Researcher: The target is a mannosyl-glycoprotein endo-beta-N-acetylglucosamidase-like domain-containing protein from Dehalobacter: MSDEQLKSYFAKVSTAAQLVEQKTGIPAALISAIMSWETAAGTNATSKYNNELGIKYVGQQYATAGKVAGMYAGYKTQADFANDVARILSINGYGYPNILKTAKSSPSQWGDIIRAWNASNWAEADYNVTEIVRRADIARSVQGVSVASGGTSGAISASNLFSTLGVENPSSMTQDELFKFAGIGALVVGVLALTK

The starting design is a 90-residue minibinder: SHENTEKLEAKAEELVAKVQAGEDPSEDDYDELVQLGHKVLADHGIDISLEELRSIFNGNLEEIRKQGPVTPEKMIALIDNFKVAVLAKV

In silico complex, binder last:
């Protein structure tokens, strides 16, 4: 991905990034860099629907364009996207309070904010701290923004449900067994997902 | 803290083993699982009451009973519905 592609993307998402910063305190340059990572500089289909962070659709209020591109939230406006980001990061769990605390107390410490993000349940894989900081510098120069940013997602599959609870051959289970297992699994897997 | 997470996983393994052996978990077994889930959520700052979590768990059981055959796709939807229901309470 070229620096020219990044600069073009950062110009495109400047308003969304500024709205997220206004609502969360996360620097606009930093959130822009994370958005470029999540969307491959806007080449992912979710960016067509103002979803710059790969947020999944779960029937949430601010997903005003419904479910798009498979499992993802769609937003009619950049403001709808920023409202949903702020709502999600305001959840008192998942490591999100530490992201917001770090951004508020140390907005110039981009590496610390990204490390807090990596420790949260937002992303399945860690962001590369050095590369995100490098991209945030580019975003800051393009956007003229002196303030701070960042995010992203993964899907639960049936195999993850069964493997998490140690069930290797679910196709052999009776309907009665599946019913009982589903009750146990939904609680346990749901709780673990909410805490990651 | 991971202690309550380990207890939750251990209780879940115990109940799955009962189900696979043809035994029915008791109401107390399910309630212990809910209580452990509540402790894990609280450890991670998710502020839902135990009563609300019990209501969500029992509502999910009722929903499964109404939907006919249990399939992997329905179980995924149930997990997603559980997560949405918890997030709606915080």
């Amino acid at each position: 991905m070229s620096d020219e592609q990044l600069k073009s993307y950062f110009a495109k998402v400047s308003t969304a990034a500024q709205l997220v910063e206004q609502k969360t305190g996360i620097p606009a340059a930093l959130i822009s860099a994370i958005m470029s990572w999540e969307t491959a500089a806007g080449t992912n289909a979710t960016s067509k629907y103002n979803n710059e962070l790969g947020i999944k659709y779960v029937g949430q209020q601010y997903a005003t364009a419904g479910k798009v591109a498979g499992m993802y939230a769609g937003y009619k406006t950049q403001a709808d996207f920023a409202n949903d980001v702020a709502r999600i990061l305001s959840i008192n769990g998942y490591g999100y309070p530490n992201i917001l605390k770090t951004a508020k107390s140390s907005p110039s410490q981009w590496g610390d904010i990204i490390r807090a993000w990596n420790a949260s349940n937002w992303a399945e894989a860690d962001y590369n701290v050095t590369e995100i900081v490098r991209r945030a510098d580019i975003a800051r120069s393009v956007q003229g923004v002196s303030v701070a940013s960042g995010g992203t997602s993964g899907a639960i599959s049936a195999s993850n449900l069964f493997s998490t609870l140690g069930v290797e051959n679910p196709s052999s289970m009776t309907q009665d067994e599946l019913f009982k297992f589903a009750g146990i699994g939904a609680l346990v897997v749901g709780v673990l997902a909410l805490t990651k | 803290s991971h202690e309550n997470t380990e207890k939750l996983e251990a209780k879940a393994e115990e109940l799955v083993a009962k189900v696979q052996a043809g035994e029915d978990p008791s109401e107390d077994d399910y309630d212990e699982l809910v209580q452990l889930g509540h402790k894990v959520l609280a450890d991670h700052g998710i502020d839902i009451s135990l009563e609300e979590l019990r209501s969500i768990f029992n509502g999910n059981l009722e929903e499964i009973r109404k939907q006919g055959p249990v399939t992997p796709e329905k179980m995924i939807a149930l997990i997603d519905n559980f997560k949405v229901a918890v997030l709606a309470k915080v």

How does it sit?

Modeller: Its four helices gather around a greasy target helix running roughly from Gln175 to Thr195, with the fourth also reaching Ile156 through Phe162. All structures and binding effects here are computed predictions, not laboratory measurements. Residues numbered above 90 are the target's; the rest are the binder's unless marked otherwise.

Researcher: What about arginine in place of His44, leucine in place of Val70 and leucine in place of Lys83?

Modeller: His44 touches Thr195; Val70 meets Gln175, Leu178 and Phe179; Lys83 lies against Gly190, Ala193 and Leu194. The mutant ranks worse than the starting design, and no reliable pose shows why.

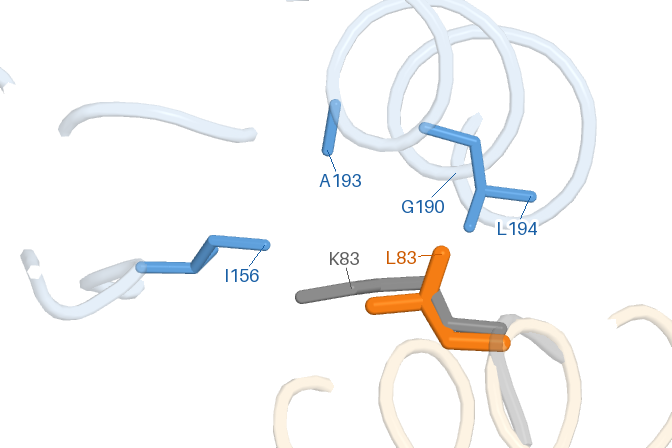
Leucine (orange) in place of Lys83 (gray), overlaid on the starting pose near target Gly190, Ala193 and Leu194 (blue). Throughout, dashed lines are the polar contacts of just the one model drawn; the text follows the consensus of the predictions, so the two can differ.

Researcher: Tyrosine in place of Leu15, serine in place of Met75 and isoleucine in place of Val90?

Modeller: Leu15 touches Ile184, Met75 nestles among Leu161, Phe162, Phe181 and Ala182, and Val90 has no steady partner. This ranks worse, with uncertain placement. Losing methionine's bulk may contribute.

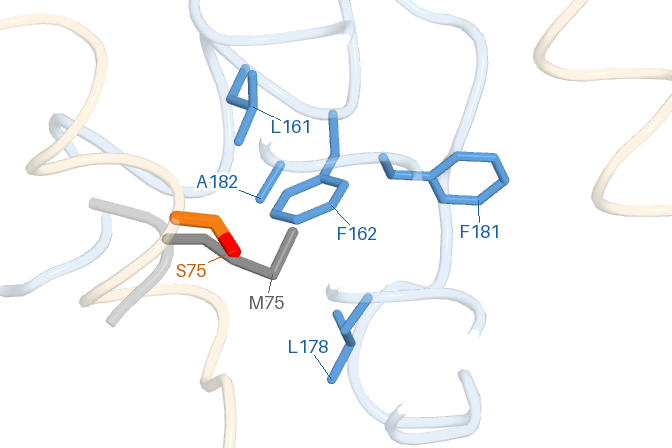
Serine in place of Met75, near target Leu161, Phe162 and Phe181.

Researcher: Tyrosine in place of Phe57?

Modeller: Phe57 rests on Gly183 and Leu187. The ranking is about the same. The pose shifts, but tyrosine keeps both contacts, suggesting either ring serves.

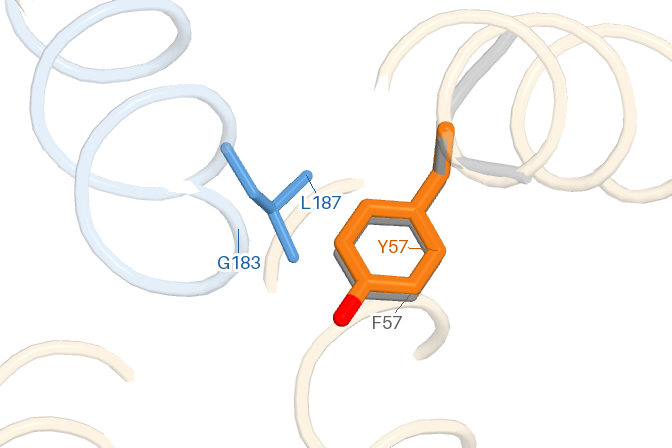
Tyrosine in place of Phe57, beside target Gly183 and Leu187.

Researcher: Valine in place of Ile64?

Modeller: Ile64 touches Phe179. The mutant ranks about level. Valine keeps that contact and gains Ala182 while Leu78 loses it, perhaps an even trade.

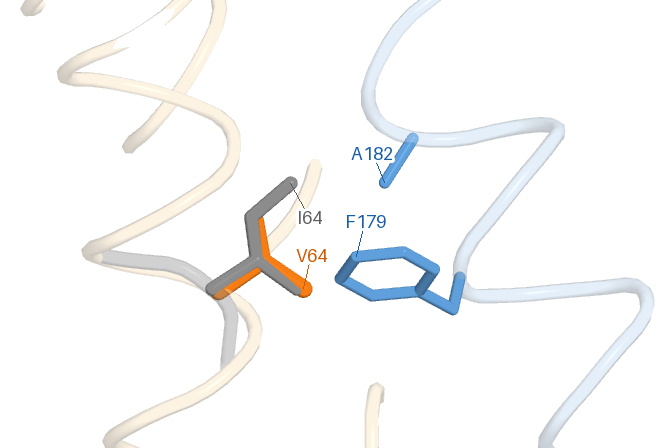
Valine in place of Ile64, with target Phe179 and Ala182.

Researcher: Asparagine in place of His44?

Modeller: His44 leans on Thr195. The ranking hardly moves. Asparagine meets the same threonine, so the ring seems dispensable.

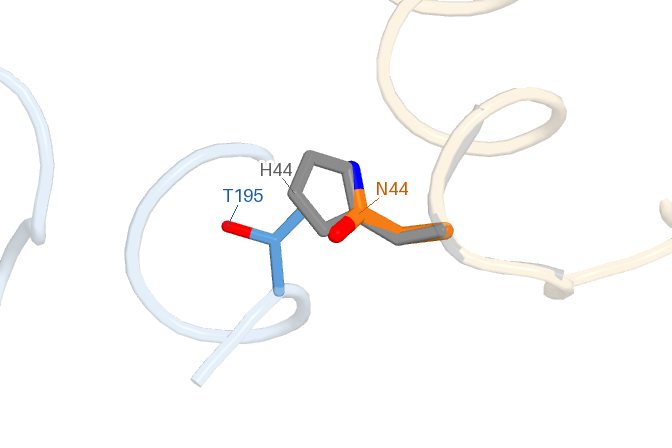
Asparagine in place of His44, beside target Thr195.

Researcher: Glutamine in place of Asp24, leucine in place of His44 and isoleucine in place of Leu87?

Modeller: Asp24 forms a salt bridge with Lys180 near the like-charged Asp176; His44 touches Thr195, and Leu87 touches Leu194. Together these rank far worse, without a dependable pose. Removing the bridging charge might matter, but no substitution is isolated.

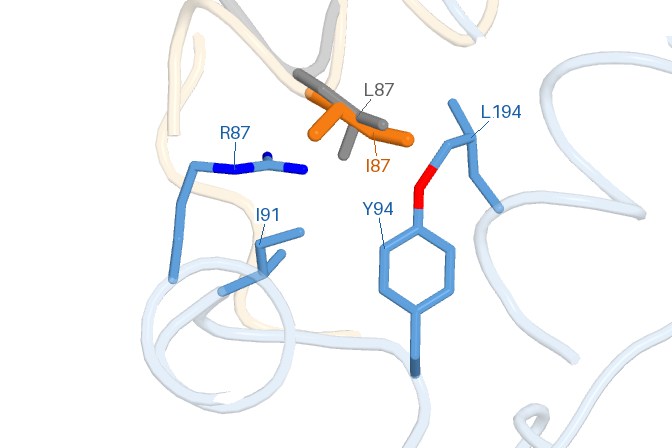
Isoleucine in place of Leu87, overlaid on the starting pose near target Ile91, Tyr94 and Leu194.

Researcher: Tryptophan in place of Leu8, methionine in place of Leu33 and isoleucine in place of Phe82?

Modeller: Between them, the originals cover Ile184, Leu187, Val188, Gly190 and Val191. The mutant ranks far worse. Its placement is unclear, though reshaping these side chains could spoil a close hydrophobic fit.

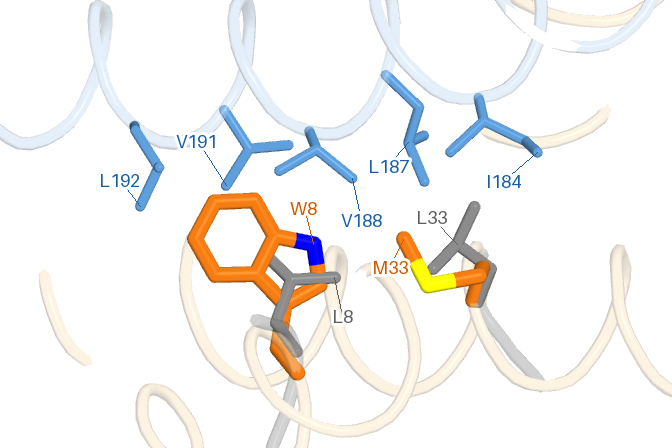
Tryptophan in place of Leu8 and methionine in place of Leu33, overlaid on the starting pose near target Leu187, Val188 and Val191.

Researcher: Lysine in place of Glu13, tyrosine in place of Pro72 and tyrosine in place of Asp80?

Modeller: Pro72 grazes Ala158; the others lack steady contacts. This ranks better and becomes the parent sequence, the baseline for further substitutions. Lys13 meets Leu165. Tyr72 lies against Ala158 and Phe162 and hydrogen-bonds to the backbone of Ala158 and Ser159. Tyr80 reaches the target's Lys7, Ser141 and Val142. The broader interface probably helps, though the credit cannot be divided.

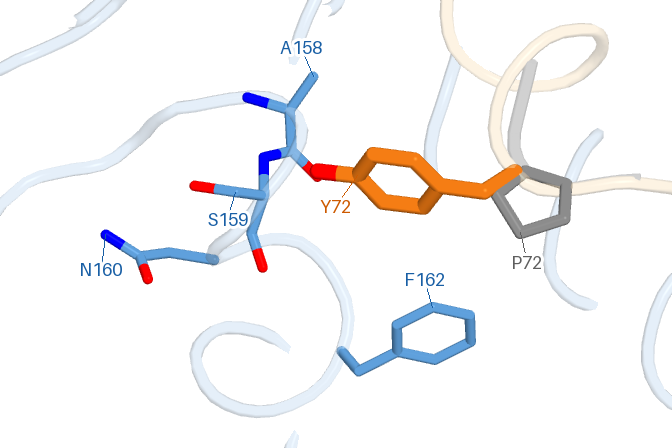
Tyrosine in place of Pro72, with target Ala158, Ser159 and Phe162.

Researcher: Asparagine in place of Val84?

Modeller: Val84 has no lasting target contact. The mutant roughly ties with the parent sequence. Although the pose shifts, asparagine finds no partner either, which may explain the tolerance.

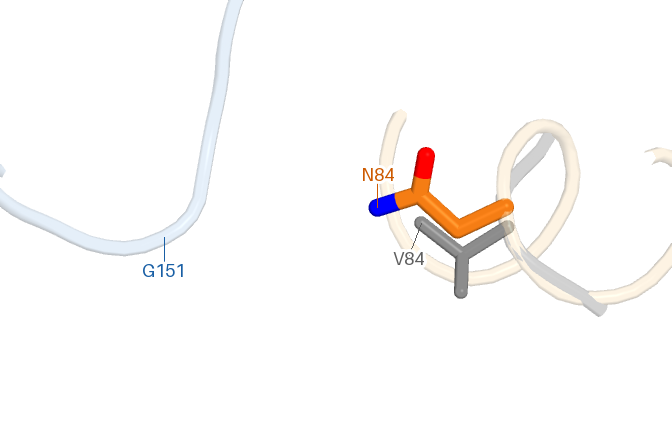
Asparagine in place of Val84, with target Gly151.

Researcher: Lysine in place of Val16?

Modeller: Val16 sits against Phe181 and Ile184. This ranks far worse. In a shifted pose, lysine keeps Phe181, meets Val167 and hydrogen-bonds to Gly166's backbone, but loses Ile184. A charge in this greasy patch probably costs more than the bond repays.

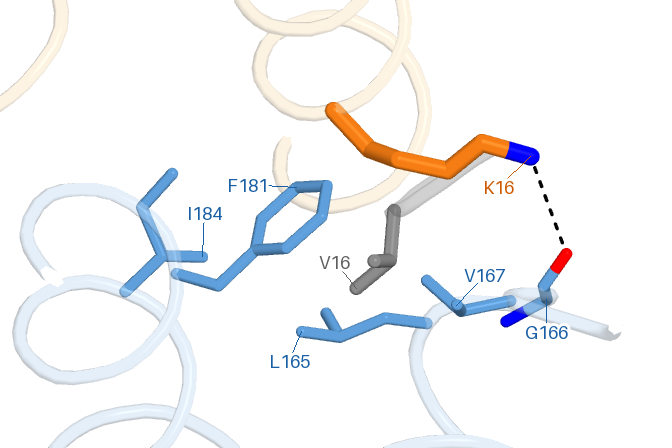
Lysine in place of Val16, among target Gly166, Val167, Phe181 and Ile184.

Researcher: Lysine in place of Leu61, tyrosine in place of Phe82 and isoleucine in place of Leu87?

Modeller: Leu61 touches Phe179; Phe82 covers Leu187, Gly190 and Val191; Leu87 meets Leu194. The combination ranks worse. Lys61 only brushes Phe179 and Gly183, Tyr82 trades Gly190 and Val191 for Ala186, and Ile87 keeps Leu194. Added polarity may suit this surface poorly.

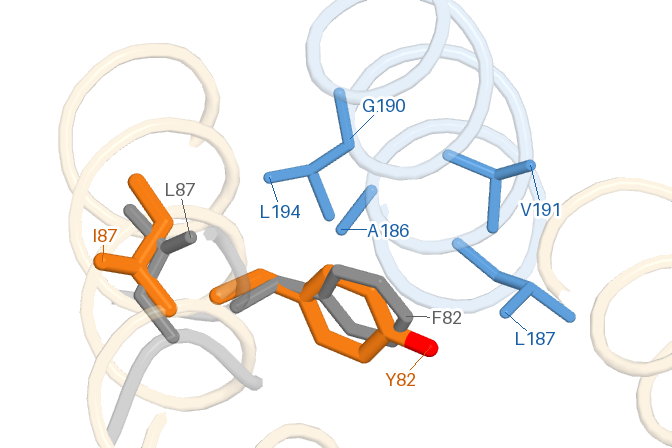
Tyrosine in place of Phe82 and isoleucine in place of Leu87, along target Ala186, Leu187 and Leu194.

Researcher: Isoleucine in place of Val19?

Modeller: Val19 contacts Glu177 and Lys180. The ranking is essentially unchanged, as are the partners, so the extra carbon apparently adds little.

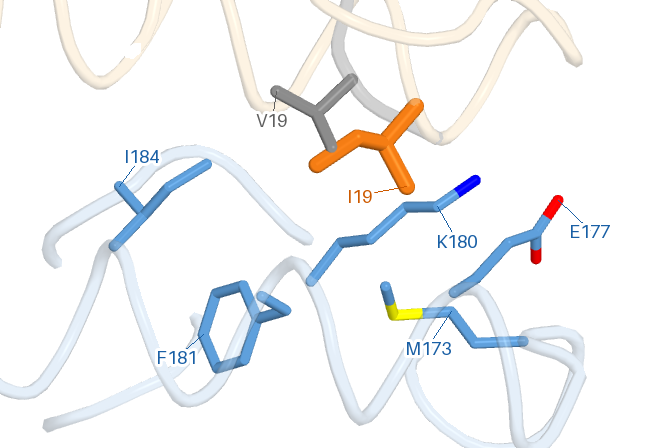
Isoleucine in place of Val19, beside target Glu177 and Lys180.

Researcher: Tryptophan in place of Leu8, alone?

Modeller: Leu8 fits against Val188 and Val191. The mutant ranks far worse and cannot be placed with confidence. The large ring is probably too bulky here, and may also have hurt the earlier combination.

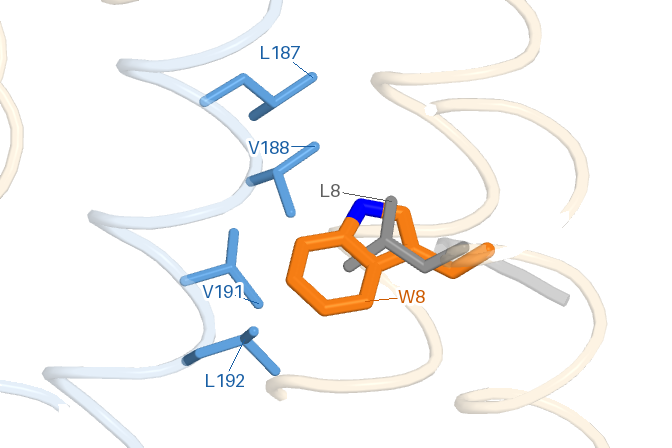
Tryptophan in place of Leu8, overlaid on the parent pose near target Val188 and Val191.

Researcher: Isoleucine in place of Val16, glutamine in place of Tyr30 and tyrosine in place of Glu73?

Modeller: Val16 touches Phe181 and shares Ile184 with Tyr30; Glu73 has no regular partner. This set ranks worse. Ile16 retains its contacts, Gln30 loses Ile184, and Tyr73 skims the target's Ser14. Losing Tyr30's packing is one possible cause.

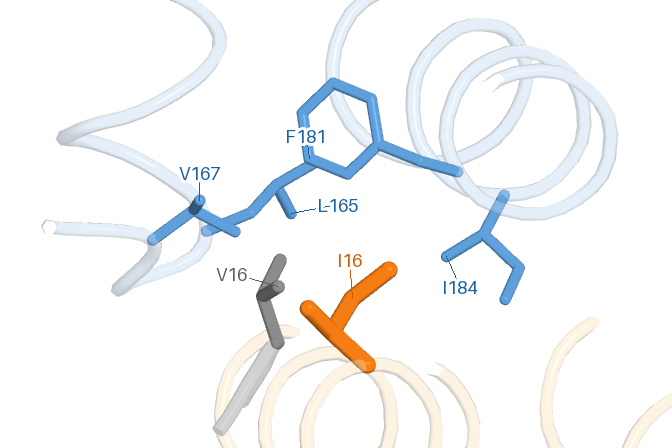
Isoleucine in place of Val16, with target Phe181 and Ile184.

Researcher: Threonine in place of Ile79?

Modeller: Ile79 touches Val145, Leu161, Ala186 and Val189. Threonine ranks better and joins the parent sequence. It keeps Ala186 and Val189 and exchanges the others for Ile156. The pose shifts, bringing Val16 onto Leu165 and Arg65 off Phe179. A smaller side chain may let the binder settle more comfortably.

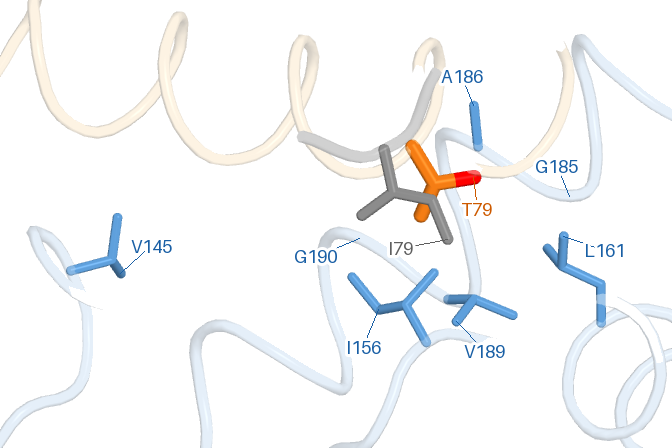
Threonine in place of Ile79, among target Ile156, Ala186 and Val189.

Researcher: Threonine in place of Val70?

Modeller: This loop valine rests on Leu178 and Phe179, with a backbone hydrogen bond to Gln175. The mutant ranks far worse. Threonine merely grazes Gln175, and Ala12 and Leu78 lose contacts too. Since the shapes are similar, swapping a methyl for a hydroxyl likely loosens a hydrophobic anchor.

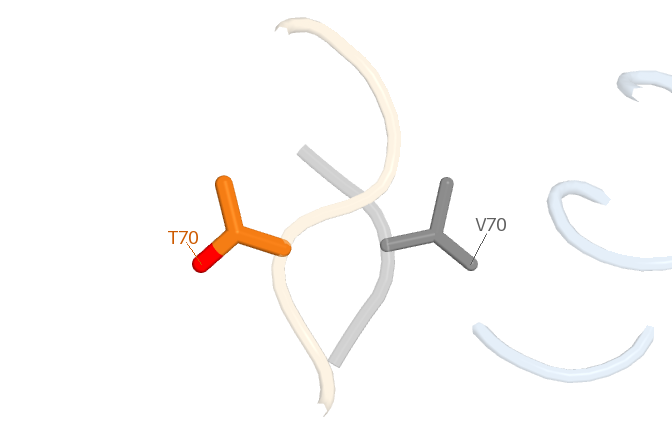
Threonine in place of Val70 on the binder.

Researcher: Glycine in place of Ala12?

Modeller: Ala12, in the first helix, touches Val188. The substitution ranks better and is carried forward. Glycine makes only glancing contact with Leu165, Ile184 and Val188, so the contacts don't explain the gain.

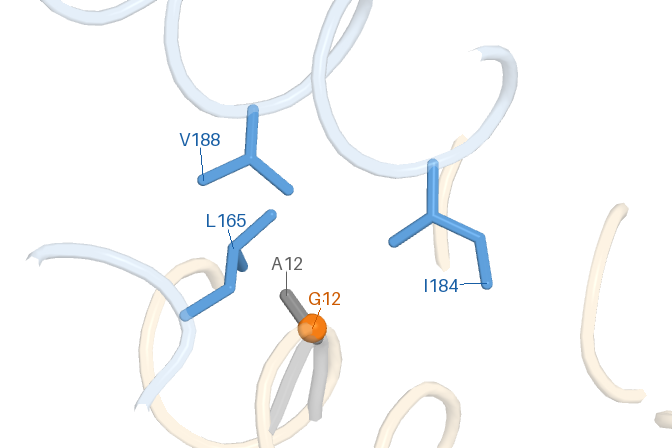
Glycine in place of Ala12, near target Leu165, Ile184 and Val188.

Researcher: Proline in place of Tyr72, isoleucine in place of Thr79 and asparagine in place of Tyr80?

Modeller: Tyr72 covers Ala158 and Phe162; Thr79 meets Ile156, Ala186 and Val189; Tyr80 now touches Ile156. Against the parent sequence, this ranks worse. Pro72 loses Phe162, Ile79 adds Leu161, and Asn80 has no steady partner. Lost aromatic packing and the return of isoleucine may both contribute.

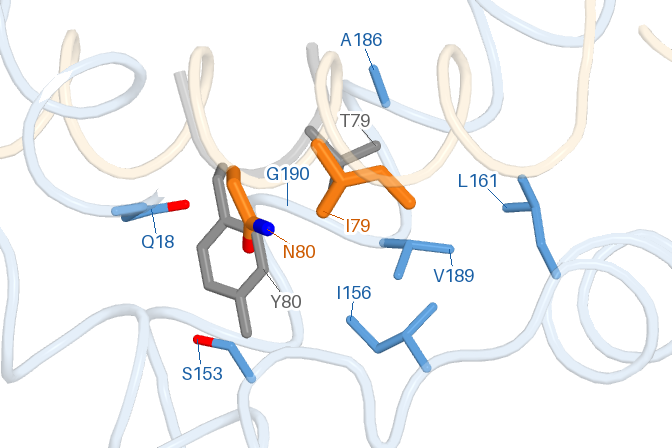
Isoleucine in place of Thr79 and asparagine in place of Tyr80, near target Ile156, Leu161 and Val189.

Researcher: Which design is best overall?

Modeller: The one carrying Gly12, Lys13, Tyr72, Thr79 and Tyr80: SHENTEKLEAKGKELVAKVQAGEDPSEDDYDELVQLGHKVLADHGIDISLEELRSIFNGNLEEIRKQGPVTYEKMIALTYNFKVAVLAKV

It ranks far better than the start, and its predicted interface is confident.

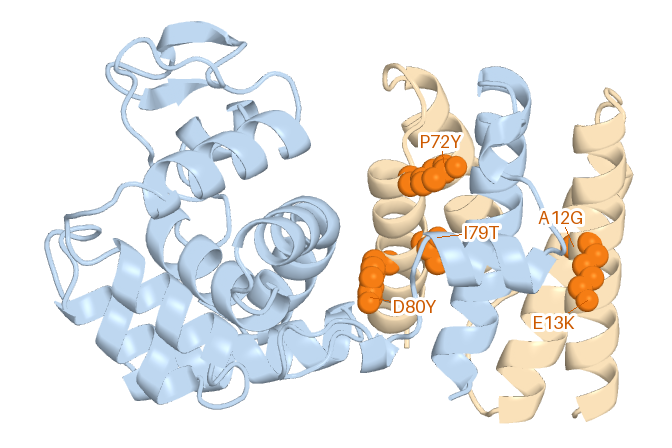
The final complex, with the target pale blue, the binder pale orange and the changed side chains as orange spheres.

Researcher: What does this target want from a binder?

Modeller: The predictions favor a closely fitted hydrophobic lining around the target helix: Leu8, Val16, Tyr30, Leu33 and Phe82 along Phe181 to Val191, Val70 against Leu178 and Phe179, and Met75 between Phe162 and Phe181. Leu41, Val86 and Leu87 help cover Leu194, while Asp24 pairs with Lys180. They also favor small residues at two spots, glycine at 12 and threonine at 79, and, as a group, Lys13, Tyr72 and Tyr80 reaching the neighbouring stretch from Ile156 to Leu165.

The modest substitutions at 19, 57 and 64, and asparagine at 44 or 84, make little predicted difference. The clearest things to avoid are a bulky ring at 8, a long charged side chain at 16 and a polar one at 70.